# Shaping a minibinder against BrxF

The target is the BREX-3 system P-loop-containing protein BrxF from Bacillaceae.

Target sequence: MEDTLLYKIESELKSIHMRRHQLLFVVSESFNRDISFIAKQIGIPNINLNYELSKVLKNIPAKKRHRNVSNSLKQIVREKNSTILVIDHIEILYDPQLQQDPVALLEDISRNYTLIVSWSGKTNGENLVYADQDHVEYYKRDKTDGVILSQ

Starting binder: SAEEIAADLLEQFEAVMSSDLPPQEKLSKAEEVLDEAEKVREAIPSEAIDKATYKINSRVARYVLKISN

The two are predicted to dock like this:
């Protein structure tokens, strides 16, 4: 566990409520092992999105899933009964079948909820990247209103 | 070693996924491997085990969608 990650998160949370998008990305090319422990330590609900979203979407015909991702995610978030959440394991959002812009989706939800999101890709300090350009799940967002903490 | 444990978890997972089992039975066994991986991850701090567990986690979620209508 890296002592400075918790401190950085707490520091950003002091002013996050003033932002239009209450969104914090914790970015590491190695996995964010500490984020789930931090969520548990400070009592913030943690969402394993791969698990929770796949469980909901499996009951929707494949051709219709893309139209139901946003509402499904909003329901998952609402059911946690908290205004602040950690979201981990978001890789399902890159699935081309779902036709989602992961950062845009998270930005929309972050207008009403504070989201601390584990990003297991790359950043240059402004962008968010997942996978290599040739990968079918490649994703790049040039800028986000979310705050980016890189390790 | 943690690297050997991570390799073993991935090998178990790939054996399940490459098997001729019916899809629902294959999913059930894959979820068992994921459960084991999460328990090992909690017990043994290791980047190798973290990477293996994340890979298995994402593969299971995608498989759930693949075999569902």

Every structure and binding effect described here is computed rather than measured.

## Round 1: Q12→R and Y54→F

In the Q12→R, Y54→F variant, predicted recognition of the target is better. On the binder's third helix, Y54 lay against target F31 and H89 and hydrogen-bonded to D88. Without the hydroxyl, the ring settles against target E91 and S120. Position 12, on the first helix, makes no lasting contact either way, so the ring is the likelier cause, though neither swap is tested alone. Both enter the template, our running best design.

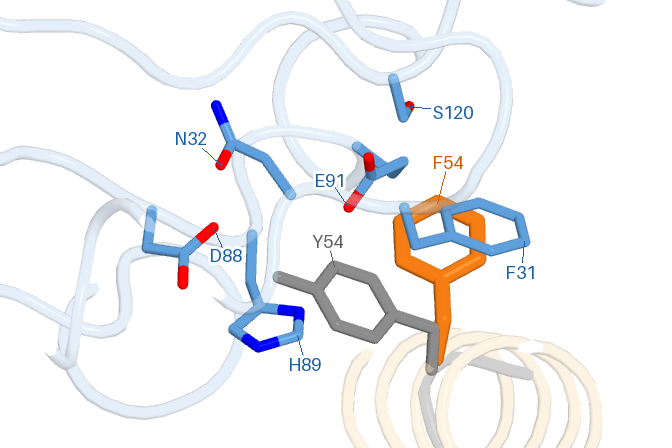
Y54→F near target F31, D88, H89, E91 and S120, with the old side chain gray, the new one orange and target residues blue. In every panel, a dashed line is a polar contact in that particular model; the text follows the consensus of the predictions, so the two can differ.

## Round 2: V64→I

Owing to V64→I, the modelled complex strengthens. This third-helix valine touched target S54 and K58, and isoleucine also reaches Y51 and K55. The extra carbon probably fills out the fit against the aromatic ring and the lysine stems. Binder E31 also picks up Y51 and K55. The template keeps the swap.

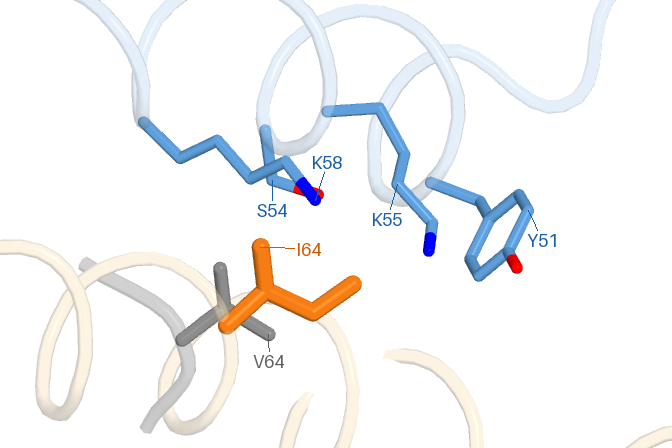
V64→I beside target Y51, S54, K55 and K58.

## Round 3: R41→Q

With R41→Q, the binder is predicted to grip the target better. The second-helix arginine had a salt bridge to target D88 and a backbone hydrogen bond with R33, whereas glutamine only grazes D34. The gain may come from removing a positive charge near target R33, or from binder R62 now hydrogen-bonding to the backbone of target E91. Q41 is carried forward.

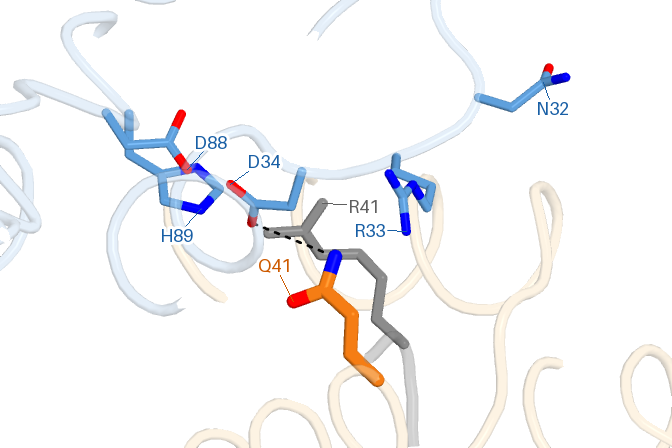
R41→Q near target R33, D34 and D88.

## Round 4: L65→E

For the L65→E variant, the interface is predicted to bind far worse. Leucine, late in the third helix, nestles among target S54, L57, K58, R65 and I92. The variant yields no reliable bound arrangement, plausibly because a carboxylate is costly to bury against L57 and I92. Leucine stays.

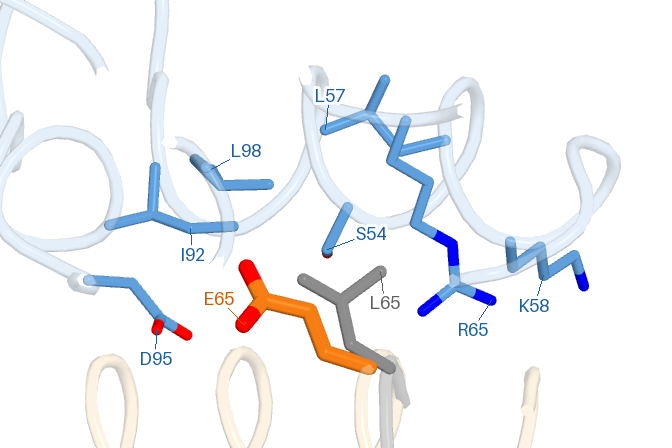
L65→E laid onto the earlier design's pose, near target L57, K58, R65 and I92.

## Round 5: A61→D

In the A61→D variant, computed recognition is poorer. The third-helix alanine rests on target N50. Aspartate adds contacts with target N48, Y51 and S54, but binder E31 loses its hold on Y51 and K55. A larger, charged group here seems to disrupt more than it supplies, and the template keeps alanine.

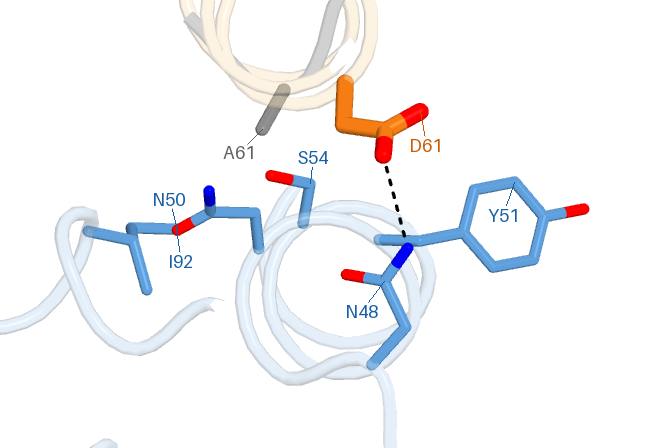
A61→D among target N48, N50, Y51 and S54.

## Round 6: K51→L

K51→L leaves the predicted complex about as stable as before. The third-helix lysine has no persistent partner in this template, while leucine leans on target F31. That hydrophobic contact apparently adds little, so the swap is dropped.

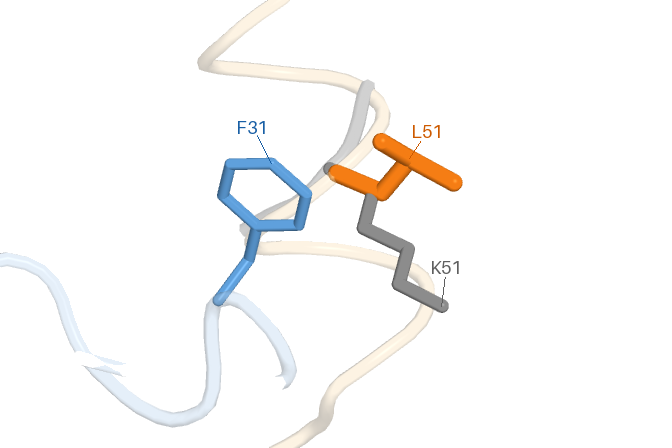
K51→L next to target F31.

## Round 7: L65→F

With L65→F, the binder is expected to grip worse. The ring keeps target S54, L57 and I92 and reaches L98, but gives up K58 and R65, including the backbone hydrogen bond. Being hydrophobic is evidently not enough, and leucine's shape probably fits better. The template is unchanged.

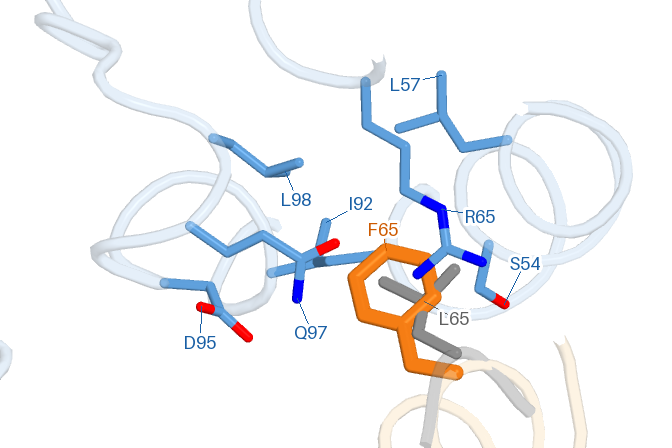
L65→F among target S54, L57, R65, I92 and L98.

## Round 8: Q41→D, F54→W and R62→W

For the Q41→D, F54→W, R62→W variant, the modelled interface binds worse. D41 finds no partner, and W54 trades target S120 for F31 while hydrogen-bonding to E91. On the third helix, W62 forfeits arginine's salt bridge to target E137 and its bond to the E91 backbone. That loss is a natural suspect, but the swaps cannot be separated. None is kept.

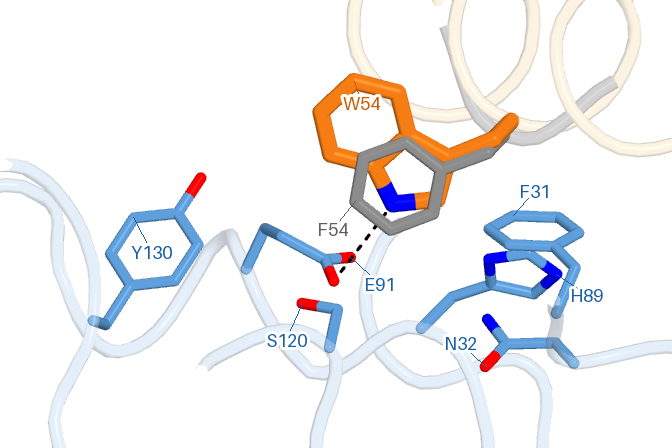
F54→W near target F31, E91 and S120.

## Round 9: S58→N

In the S58→N variant, predicted recognition improves. Midway along the third helix, serine only brushed target N50 and E91. Asparagine hydrogen-bonds to N50 and sits against E91, suggesting that its longer polar side chain spans the gap better. It joins the template.

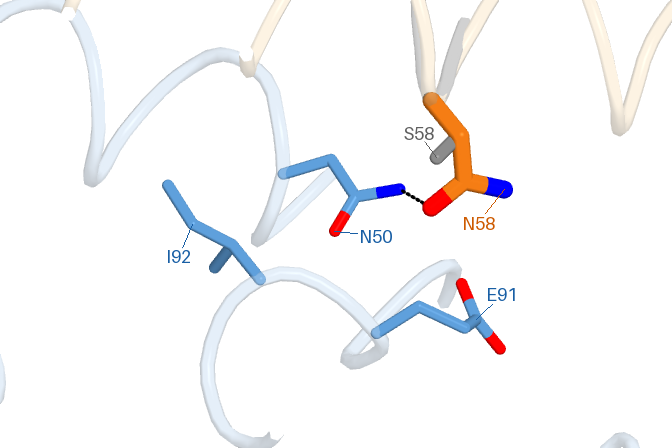
S58→N beside target N50, E91 and I92.

## Round 10: P45→K, E47→P and T53→V

Owing to P45→K, E47→P and T53→V together, the computed complex strengthens. In the loop before the third helix, K45 lies against target E2 and R33 and forms a salt bridge with E2, where proline had no steady contact. P47 gives up a faint touch on target S30, though proline often suits the start of a helix, and V53 skims target H89. Binder N58 loses its hydrogen bond to target N50, so that bond seems dispensable. All three swaps go forward, with the credit unassigned.

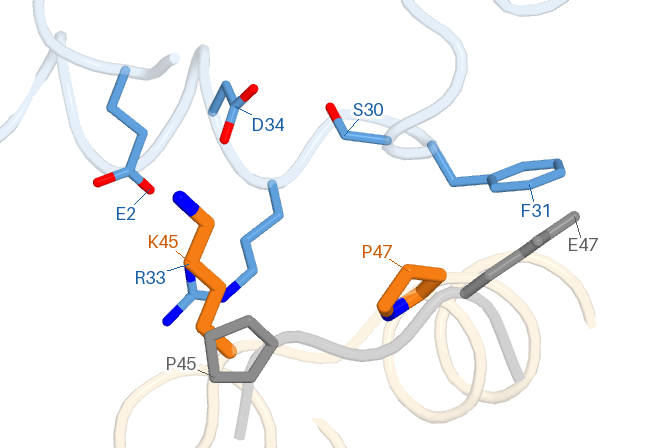
P45→K and E47→P near target E2, S30, F31 and R33.

## Round 11: D50→E

With D50→E, the predicted grip is about the same. The third-helix aspartate barely reached the target. Glutamate meets target F31, pairs with R33 and hydrogen-bonds to the D34 backbone, but binder Q41 loses its backbone bond with R33. The gains and the loss may cancel, and D50 stays.

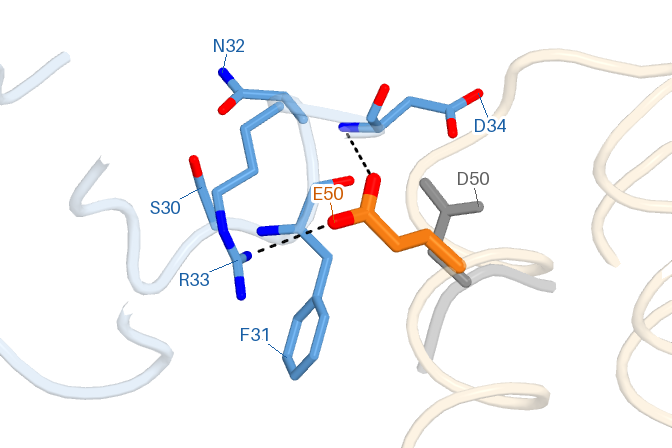
D50→E beside target F31, R33 and D34.

## Round 12: E31→L

For the E31→L variant, the interface is predicted to bind worse. From the second helix, glutamate hydrogen-bonds to target Y51 and forms a salt bridge with K55. Leucine can do neither, and binder V60 and I64 also lose contact with Y51 and K55, respectively. The carboxylate appears to hold this patch together, so it remains.

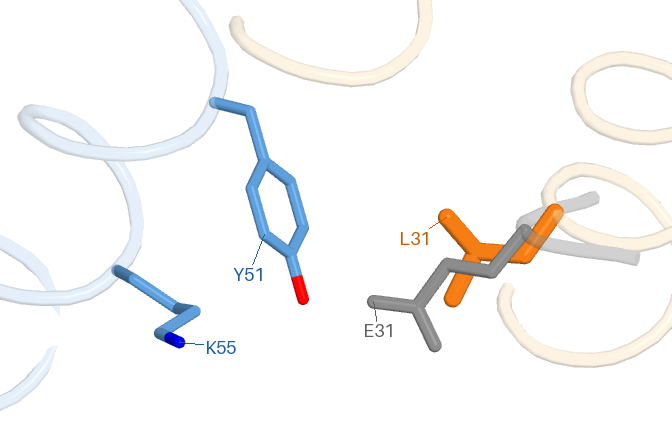
E31→L facing target Y51 and K55.

## Round 13: E31→D and N58→Q

In the E31→D, N58→Q variant, modelled recognition is far poorer. D31 keeps target Y51 but loses the K55 salt bridge, presumably for lack of reach. Q58 presses on target E91, and binder R62 loses its bond to that residue's backbone. Either swap could be responsible, and both are discarded.

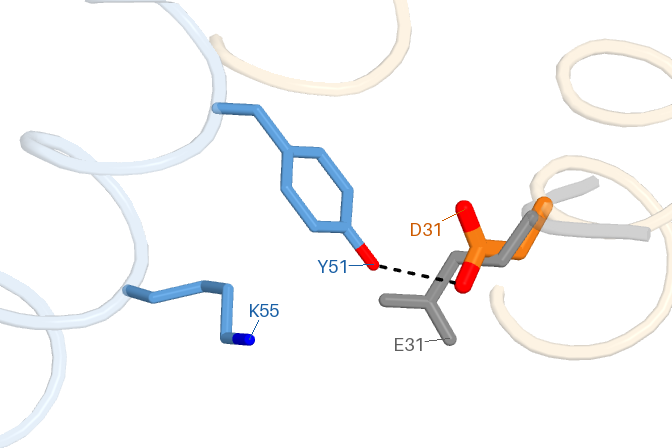
E31→D facing target Y51 and K55.

## Round 14: Q41→L, E42→D and N58→S

Owing to Q41→L, E42→D and N58→S, the predicted complex weakens. L41 lets go of target R33, and binder K45 loses its salt bridge to target E2. On the second helix, D42 preserves glutamate's pairing with target K40, while S58, like the asparagine it replaces, makes only glancing contact. The losses around R33 and E2 may matter, although reverting position 58 also undoes an earlier gain. The template stands.

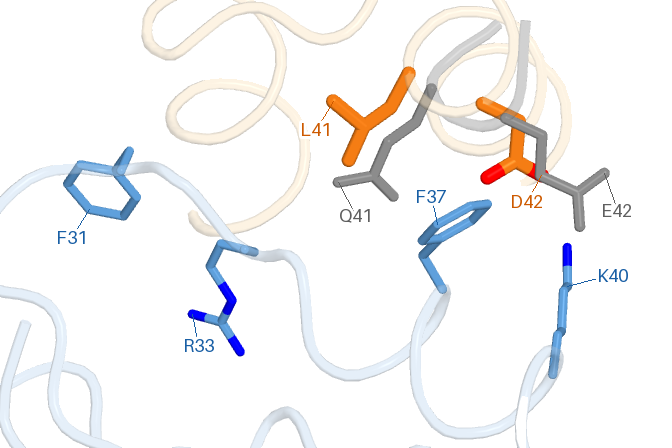
E42→D and Q41→L near target F31, R33, F37 and K40.

## Round 15: K45→D

With K45→D, the binder is expected to grip about as well. Reversing this loop charge exchanges a salt bridge with target E2 for one with R33, and binder Q41 shifts from target R33 to D34. With both charges available on the target, either sign seems to find a partner. K45 is retained.

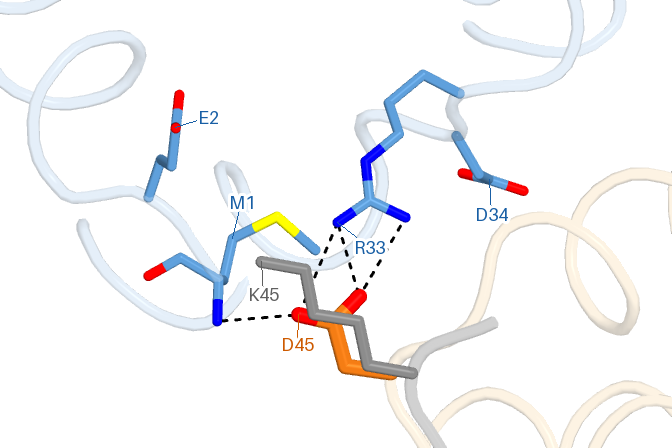
K45→D near target E2, R33 and D34.

## Round 16: F54→S, R62→M and L65→Y

For the F54→S, R62→M, L65→Y variant, predicted binding is far worse. No trustworthy pose emerges, so there are no new contacts to read. The swaps remove the ring against target F31, E91 and S120, the charge paired with E137, and the leucine against L57 and I92. The blame cannot be divided, and none is adopted.

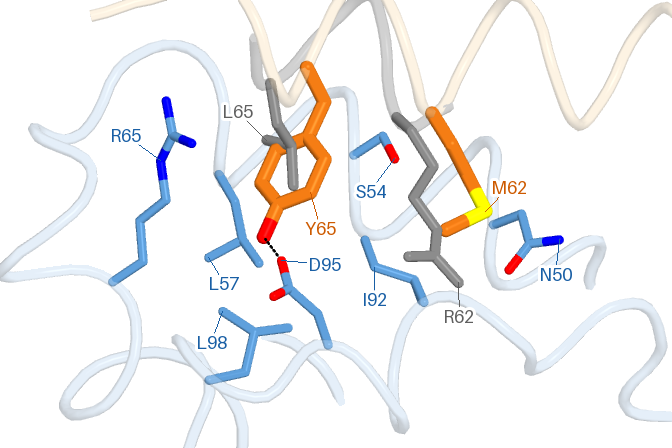
L65→Y and R62→M near target N50, S54, L57, R65 and I92.

## Round 17: A61→Y and I64→E

In the A61→Y, I64→E variant, computed recognition is far poorer. Y61 hydrogen-bonds to the backbone of target E91 and I92, and E64 forms salt bridges with target K55 and K58. Yet binder positions 64 and 31 both lose target Y51. The new polar contacts may not repay the lost packing and the cost of shedding water, though neither swap is isolated. Both are set aside.

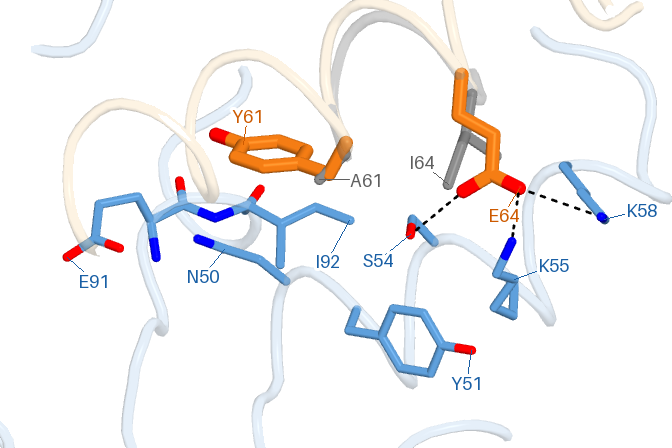
I64→E and A61→Y among target N50, Y51, K55, K58, E91 and I92.

## The resulting design

The best design is the round 10 template, carrying Q12→R, R41→Q, P45→K, E47→P, T53→V, Y54→F, S58→N and V64→I. It is predicted to bind far better than the start, with a confidently modelled interface.

Final binder: SAEEIAADLLERFEAVMSSDLPPQEKLSKAEEVLDEAEKVQEAIKSPAIDKAVFKINNRVARYILKISN

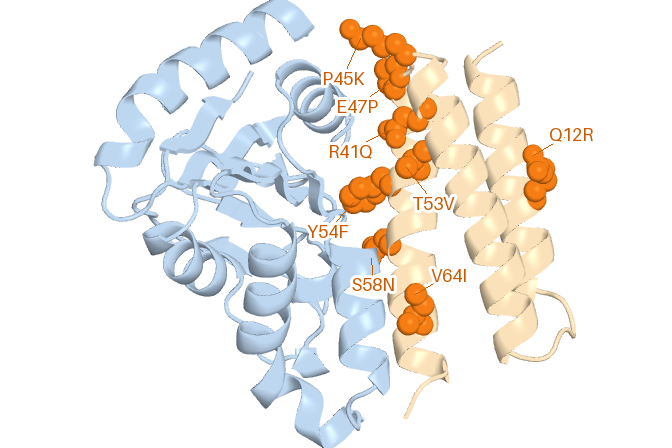
The whole final complex, with the target pale blue, the binder pale orange and side chains that differ from the start as orange spheres.

## What BrxF wants from a binder

The predictions favor a third helix with well-fitted nonpolar side chains: leucine at 65 against target L57 and I92, isoleucine at 64 against Y51 and the K55 and K58 stems, and a small alanine at 61 over N50. Phenylalanine at 54 and arginine at 62, the latter paired with target E137, also look worth keeping, though they were changed only alongside other swaps.

Among polar positions, the models favor glutamate at 31 to reach both target Y51 and K55, asparagine over serine at 58, and glutamine over arginine at 41. Binder N57, never varied, hydrogen-bonds to target N48 and N50. Position 45 tolerates either charge, and extra contacts at 50 and 51 bring no clear gain.

The predictions argue against acidic residues at 61 and 65, an aromatic ring at 65, and loss of the charge at 31. They also caution against adding hydrogen bonds or salt bridges at the expense of the contacts around target Y51.